Single mutations in a nanobody directed at nitrogen regulatory protein P-II

The starting design is a 112-residue nanobody (VHH) modelled against a largely helical patch of nitrogen regulatory protein P-II. Both chains are numbered sequentially, without an antibody numbering scheme.

Target sequence: MKKIEAIIRPTKLDEVKEALNRIGVRGMTVTQVAGCGLQKGKKGFYRGSEYTIDLLPKVKIEVVVADSLVDDLLKVITDQVRSGEIGDGKIFVSPIENVVRIRTGETGDGAL

Starting nanobody: EVQLVESGGGLVQAGGSLRLSCVASGITLSGRILAWYRQPPGNERDWVATIMVRNTNYADSVKGRFTVSRDNAKNTLYLQMNSLEPEDTATYYCWDLKDDIWGQGTLVTVSS

A model of the two together, with the target as the first chain:
């Protein structure tokens, strides 16, 4: 099992949600976050010096999937959000030891 | 110019079978995530099936009856439809997730 954390532009959320439904991903968590990178955002001044204000609105999508779905999931998200511009986001892949469905007590891949 | 062209639709008796084809030009289907949708008369377009690089997924209403596949050498997506029911009557469309390209559709009519 892997956890997928995709940090993307808020304007891409609906497209990604629909695409994930079509590949059989039913459960996801969406969190509003602030993120930064090389993307130019707001600019500020302090004592006449320019600096880059470094946090912009983003959304984080979290899903846990069986190992066999990881490559297809990454392609789905990338195909929907990639514009080629700075600020397209990042996807983090991390191992998950176990999952428990609270309603049924199912564990592991069966609880996904 | 990029095009998806469906064919293989027609009139079939309930319980019968059809195979739909979707031939692509201007893009290569290999490695792409592709889907079939259908629009019943007077209704909205419904998702039918998705083929990914490693996985497939089906709407509950067609599981066990329909099979999506692709032939990369012919640059063609297929939908094998078995045990057809009158409720399967619709115009069937193929769709490319990456570039959001739709075909023009092929009509399937299932008579009782």
């Amino acid at each position: 099992m892997k956890k997928i954390e995709a940090i993307i532009r808020p304007t891409k959320l609906d497209e990604v949600k629909e695409a994930l439904n079509r590949i059989g991903v039913r459960g996801m968590t969406v969190t509003q976050v602030a993120g930064c990178g090389l993307q130019k955002g707001k600019k500020g001044f302090y004592r006449g010096s320019e600096y880059t204000i470094d946090l912009l609105p983003k959304v984080k999508i979290e899903v846990v999937v069986a190992d066999s779905l990881v490559d297809d999931l990454l392609k789905v998200i990338t195909d929907q959000v990639r514009s080629g511009e700075i600020g397209d986001g990042k996807i983090f892949v991390s191992p998950i030891e176990n999952v428990v469905r609270i309603r049924t007590g199912e564990t592991g891949d069966g609880a996904l | 110019e990029v095009q998806l062209v469906e064919s293989g639709g027609g009139l079939v008796q309930a319980g019968g079978s059809l195979r739909l084809s979707c031939v692509a030009s201007g893009i290569t289907l290999s490695g792409r995530i592709l889907a079939w949708y259908r629009q019943p008369p007077g209704n909205e377009r419904d998702w039918v099936a998705t083929i990914m690089v490693r996985n497939t997924n089906y709407a509950d209403s067609v599981k066990g009856r329909f099979t999506v596949s692709r032939d990369n050498a012919k640059n063609t997506l297929y939908l094998q439809m078995n045990s057809l029911e009158p409720e399967d009557t619709a115009t069937y469309y193929c769709w490319d997730l990456k570039d959001d390209i739709w075909g023009q559709g092929t009509l399937v009519t299932v008579s009782s």

CDR2 lies over target Ser68, Leu69, Asp71 and Asp72, with nanobody Val53, Arg54 and Asn55 all hydrogen bonding to Asp72 through their backbones. CDR1 meets target Lys75 and Val76, while CDR3 reaches Ala19 and Asp79. Framework residues Tyr37 and Trp47 rest against target Arg22, whose backbone forms a hydrogen bond with nanobody Thr50.

All structures and effects described here come from computation, and none has been measured experimentally. Each variant is compared with the parent, meaning the best design up to that point.

1. N57H replaces a CDR2 asparagine that only grazes target Ile23 and Gly24. Predicted affinity decreases sharply, and the variant cannot be placed reliably on the target. So faint an original contact does not explain the loss, although the imidazole ring may need more room than the position offers.

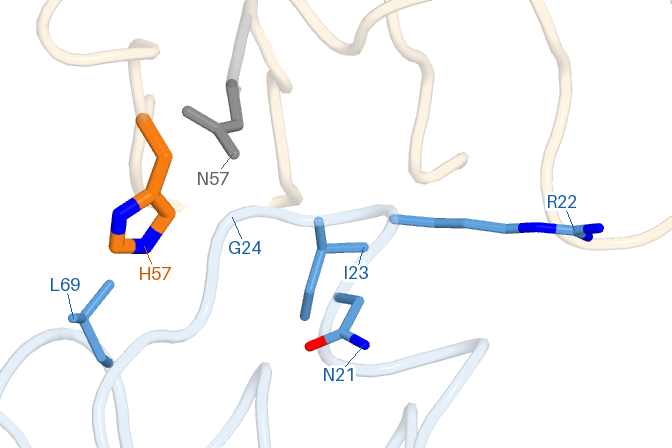
N57H near target Ile23, Gly24 and Leu69, with the old side chain in gray, the new one in orange and target residues in blue. In every panel, a dashed line is a polar contact in that particular model; only those that persist from model to model count as bonds in the text.

2. R32D reverses the charge of a CDR1 residue that has no persistent contact with the target. The variant is inferior by the score, and its binding mode is uncertain. No lost contact accounts for this; an added carboxylate may be unwelcome near a surface bearing Asp71, Asp72 and Asp79.

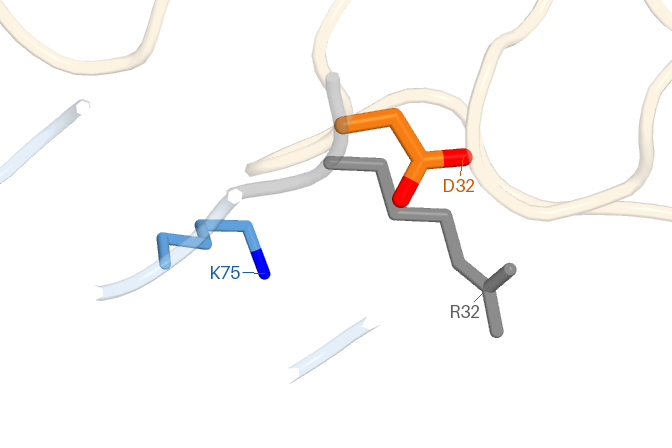
R32D shown with target Lys75.

3. In CDR1, Ile33 lies against target Lys75 and Val76, and I33M exchanges it for a longer, unbranched side chain. The mutation is predicted to weaken binding greatly, leaving no dependable model of the complex. Methionine is also hydrophobic, which suggests that the difficulty lies in its length or flexibility.

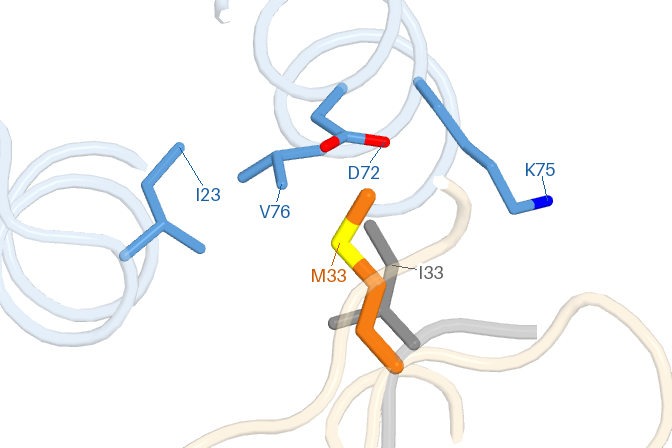
I33M among target Ile23, Asp72, Lys75 and Val76.

4. L97F puts an aromatic ring in place of the CDR3 leucine that contacts target Ala19. This variant is far inferior by the score and adopts no convincing orientation. A broad, rigid ring plausibly fits poorly where leucine meets the target helix.

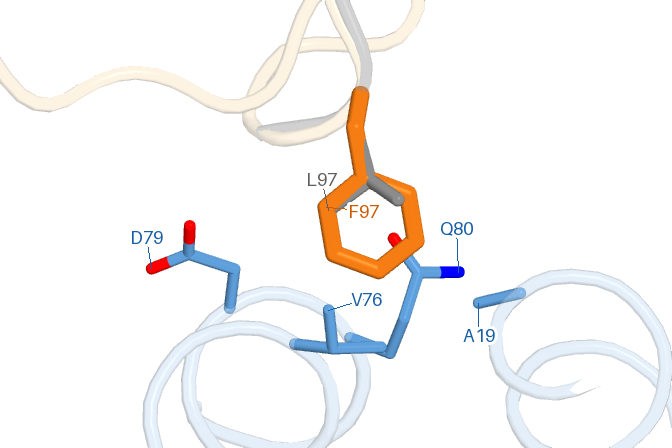
L97F overlaid on the parent's pose, with target Ala19, Val76, Asp79 and Gln80.

5. Met52 of CDR2 sits against target Leu69 and Asp72, and M52K gives it a positive charge. Predicted affinity falls steeply, and the placement becomes unreliable. Although lysine could in principle pair with Asp72, the likely cost of burying its amino group beside Leu69 appears to outweigh any attraction.

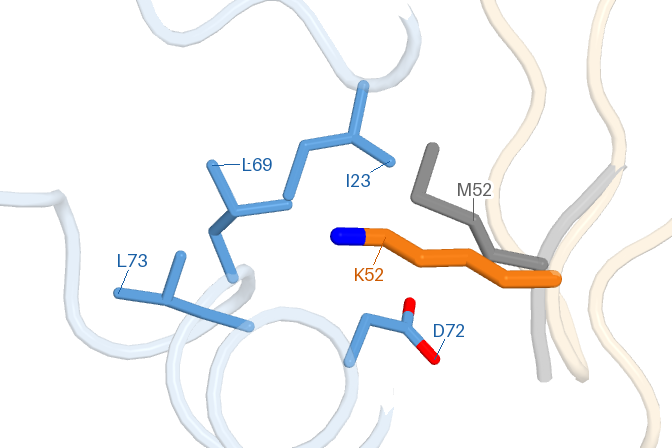
M52K overlaid on the parent's pose, with target Ile23, Leu69, Asp72 and Leu73.

6. N55M alters a CDR2 residue that hydrogen bonds to the backbone of target Ser68, touches Leu69, and bonds to Asp72 through both backbone and side chain. A large weakening of binding is predicted, with no well-defined complex. Methionine cannot donate the side-chain hydrogen bond to Asp72, and its length may also disturb the loop.

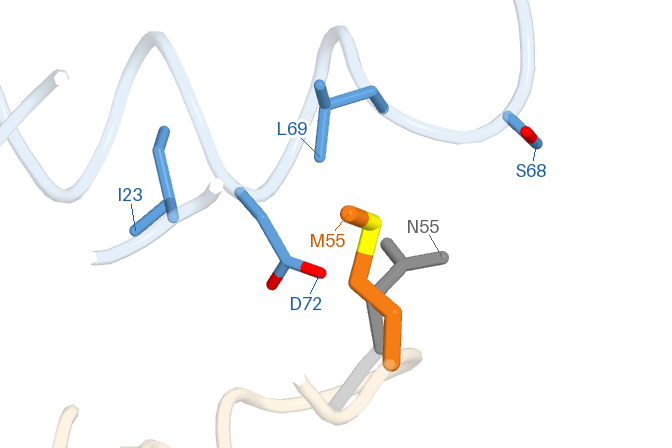
N55M overlaid on the parent's pose, with target Ile23, Ser68, Leu69 and Asp72.

7. R54S shortens the CDR2 arginine that forms a salt bridge with target Asp71 and a backbone hydrogen bond with Asp72. Predicted affinity is essentially unchanged, and the parent is retained. Ser54 keeps the backbone bond, and nanobody Asn57 gains a hydrogen bond to the backbone of target Ile23. The salt bridge seems dispensable, unless that new bond compensates for it.

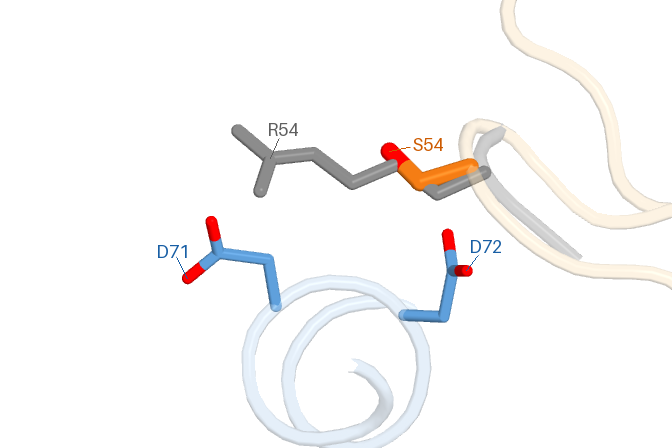
R54S beside target Asp71 and Asp72.

8. L97A trims the leucine that meets target Ala19 down to a methyl group. By the score the variant is much inferior, and its position on the target is unresolved. Alanine probably cannot reach across the gap. Taken with L97F, this suggests a requirement for a side chain of intermediate size.

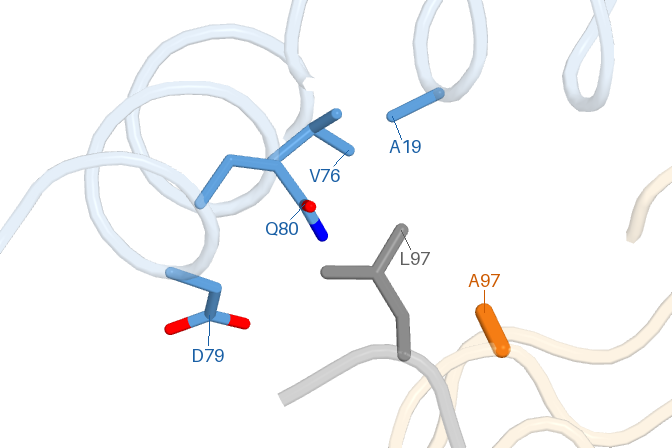
L97A with target Ala19, Val76, Asp79 and Gln80.

9. L97P substitutes proline for the same leucine facing target Ala19. Here too predicted affinity decreases greatly, and no trustworthy arrangement emerges. Proline lacks the reach of leucine, removes a backbone NH and restricts the conformation of CDR3, any of which could contribute.

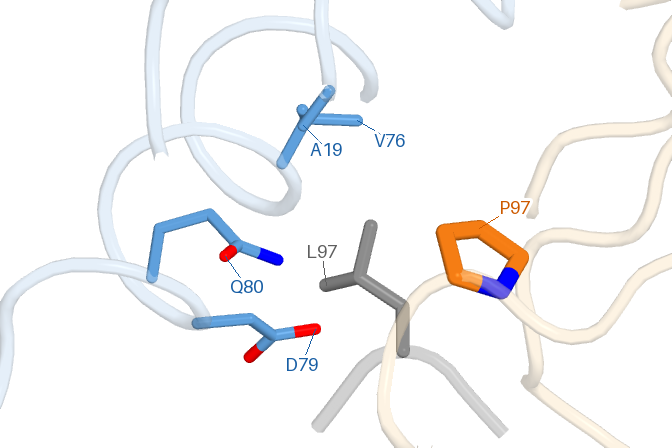
L97P with target Ala19, Val76, Asp79 and Gln80.

10. Val53 in CDR2 makes a backbone hydrogen bond to target Asp72 and lies against Lys75; V53S makes it smaller and polar. The mutation is predicted to weaken binding severely, and the complex is poorly defined. Serine could still make the backbone bond, so the cause may be the loss of nonpolar contact with Lys75 in this pose, or the added hydroxyl.

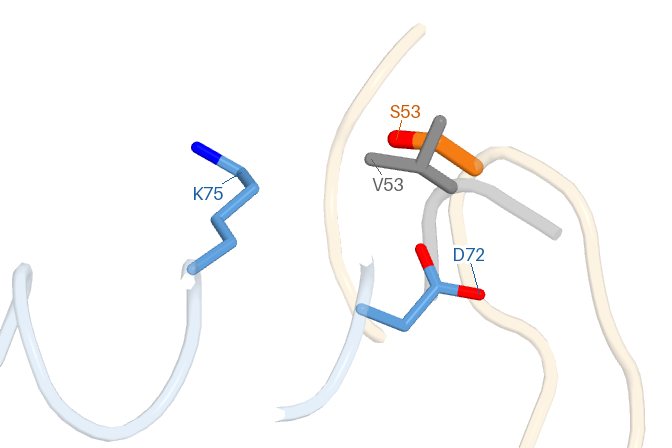
V53S beside target Asp72 and Lys75.

11. I33T replaces the isoleucine contacting target Lys75 and Val76 with a smaller, hydroxyl-bearing residue that is likewise β-branched. The variant is superior by the score and becomes the parent. The nanobody shifts, and Thr33 hydrogen bonds to target Asp72. Nanobody Asn57 now bonds to the backbone of target Asn21, while Leu97 contacts Asp72 and makes a backbone hydrogen bond to Lys75. Nanobody Met52 loses its contact with Asp72, and Val53 loses both Asp72 and Lys75. Set against I33M, the result suggests that a compact side chain lets the whole interface settle differently.

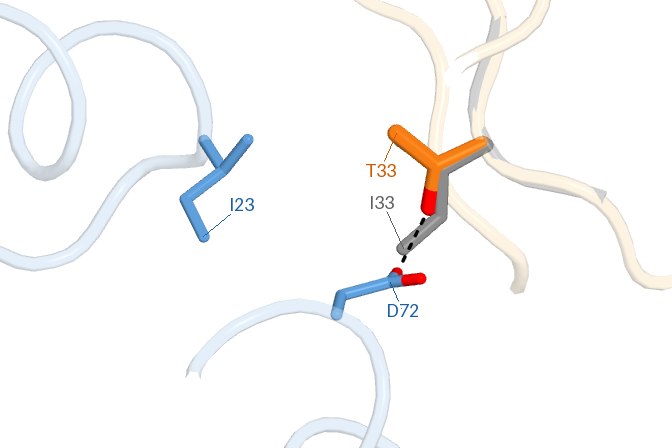
I33T with target Ile23 and Asp72, the previous binder overlaid on the new pose.

12. N57Y introduces a large aromatic residue where asparagine now hydrogen bonds to the backbone of target Asn21. Predicted affinity drops markedly, and the model gives no credible binding mode. As with histidine, a ring seems a poor substitute for the small amide so close to the target's main chain.

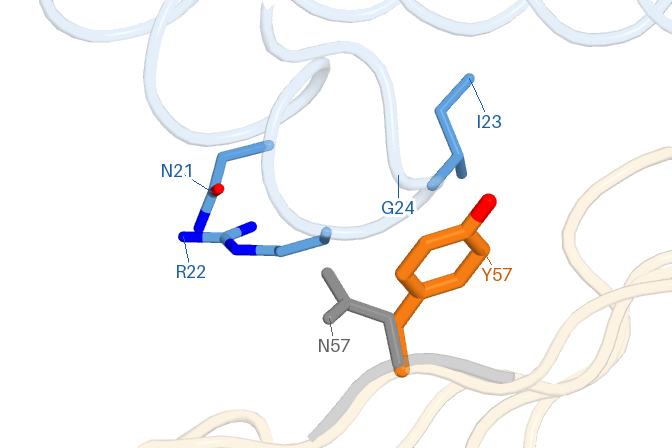
N57Y overlaid on the parent's pose, with target Asn21, Arg22, Ile23 and Gly24.

13. D100R reverses the charge of a CDR3 aspartate that makes only marginal contact with target Lys75. The mutation is predicted to strengthen binding and is carried forward, giving the parent I33T+D100R. Arg100 forms a salt bridge with target Glu15, and the pose shifts again. Nanobody Thr33 trades its bond to Asp72 for contact with Val76, and Met52 rests against Leu69 and Asp72. The Asn57 bond to target Asn21 and the Leu97 contact with Asp72 disappear. A long cationic side chain probably suits this edge of the site because it can reach the helix carrying Glu15 and Glu18.

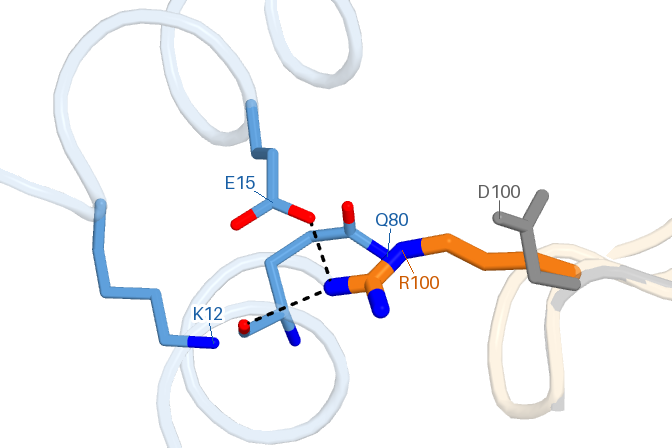
D100R with target Lys12, Glu15 and Gln80, the previous binder overlaid on the new pose.

14. N55S shortens the asparagine that bonds to target Asp72 and the Ser68 backbone and touches Leu69. Predicted affinity increases, making I33T+N55S+D100R the parent. Ser55 gives up Ser68 but preserves the Leu69 contact and the backbone and side-chain bonds to Asp72. Nanobody Thr33 and Trp47 move from target Val76 and Arg22, respectively, to Ile23, and Tyr37 replaces Thr50 in bonding to the Arg22 backbone. Unlike methionine, serine retains a hydrogen-bond donor, and its small size may allow closer seating around Ile23.

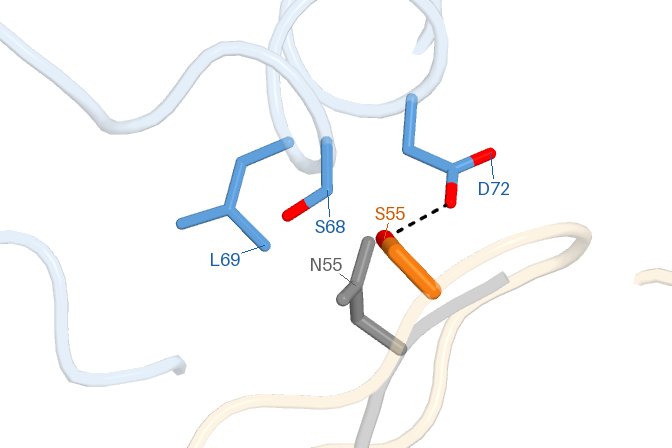
N55S with target Ser68, Leu69 and Asp72.

15. V53A reduces a valine whose only contact in the current parent is a backbone hydrogen bond to target Asp72. The variant is about equal by the score and is not adopted. Ala53 only brushes Asp72, while nanobody Arg54 regains its salt bridge with Asp71. The contrast with V53S may arise because valine no longer leans on Lys75, or because alanine is nonpolar; the parents differ, so these explanations cannot be separated.

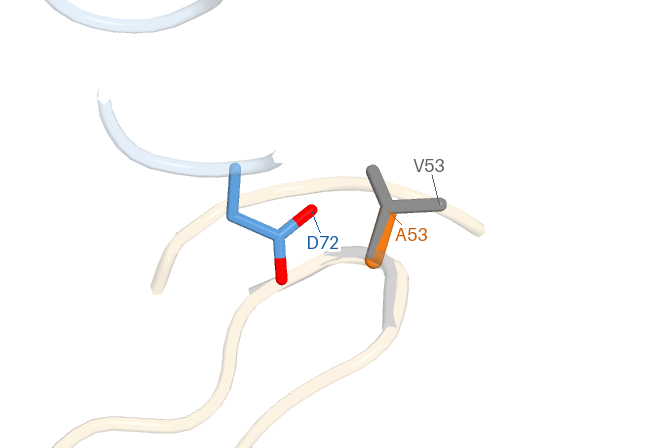
V53A beside target Asp72.

16. R100H replaces an arginine that, in this parent, forms a salt bridge with target Glu18 and a hydrogen bond with Gln80. Binding is predicted to weaken substantially. His100 makes no lasting contact, and nanobody Thr33 leaves target Ile23. New interactions of nanobody Arg54 with Asp71 and of Asn57 with the Gly24 backbone do not compensate. Histidine, shorter and mostly uncharged at neutral pH, probably lacks both the reach and the charge needed here.

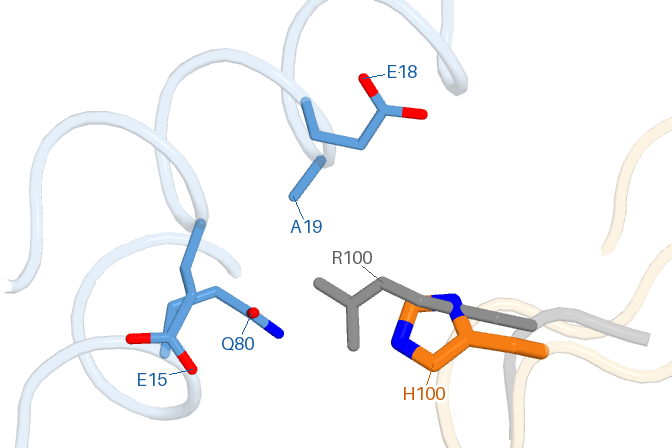
R100H with target Glu15, Glu18, Ala19 and Gln80.

17. N57V places a branched, nonpolar residue where asparagine now lies against target Leu69. The variant is greatly inferior by the score. Val57 keeps that contact, but nanobody Met52 loses target Leu73 and Ser55 loses Leu69, while Arg54 engages Asp71 and Trp102 meets Arg22. Valine may displace its CDR2 neighbors. With the histidine and tyrosine results, this points to a preference for asparagine's particular shape and polarity.

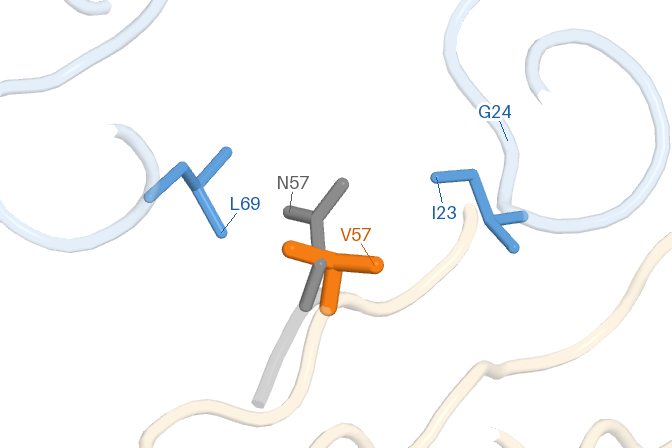
N57V with target Ile23, Gly24 and Leu69.

18. L34V shortens a CDR1 leucine that has no stable contact with the target. Predicted affinity stays about the same, and the parent is kept. Val34 also stays clear of the target; nanobody Arg54 gains the Asp71 salt bridge and Val53 loses its backbone bond to Asp72. A conservative change away from the contact surface evidently matters little here.

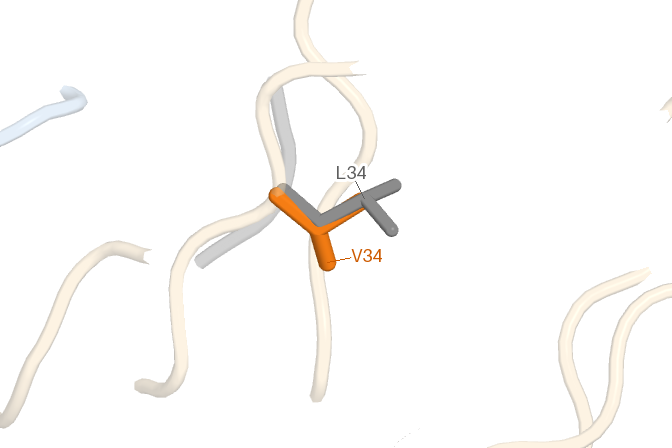
L34V, with no target residue near enough to be drawn.

The best design overall is I33T+N55S+D100R, which is far superior to the starting design by the score and has a confidently predicted interface.

Final nanobody: EVQLVESGGGLVQAGGSLRLSCVASGITLSGRTLAWYRQPPGNERDWVATIMVRSTNYADSVKGRFTVSRDNAKNTLYLQMNSLEPEDTATYYCWDLKDRIWGQGTLVTVSS

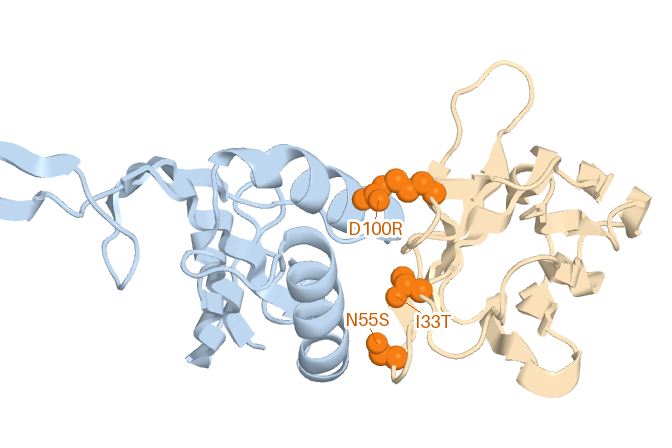
The final complex, with the target in pale blue, the nanobody in pale orange and the side chains that differ from the start as orange spheres.

Against this target, the predictions favor a nonpolar center with polar anchors on either side. In the center, nanobody Thr33, Trp47 and Thr50 gather around target Ile23, and Tyr37 and Trp95 flank Arg22. Met52 meets target Asp72 and Leu73, and Leu97 covers Ala19 and Val76. Position 33 favors compact threonine, position 52 methionine over lysine, and position 97 leucine over larger, smaller or cyclic side chains.

One anchor is target Asp72, held by the backbones of nanobody residues 53 to 55 and by a small hydrogen-bond donor at 55, where serine does best. The other is a long, positive side chain at nanobody position 100, reaching target Glu18 and Gln80. Asparagine is preferred at nanobody position 57, beside target Leu69. By contrast, the salt bridge to target Asp71 comes and goes without tracking the outcome, and R54S, V53A and L34V are each tolerated in the parent tested.

The predictions argue against methionine at nanobody positions 33 or 55, lysine at 52, rings or valine at 57, and aspartate or histidine at 100. In the starting pose, they also disfavor aspartate at 32 and serine at 53.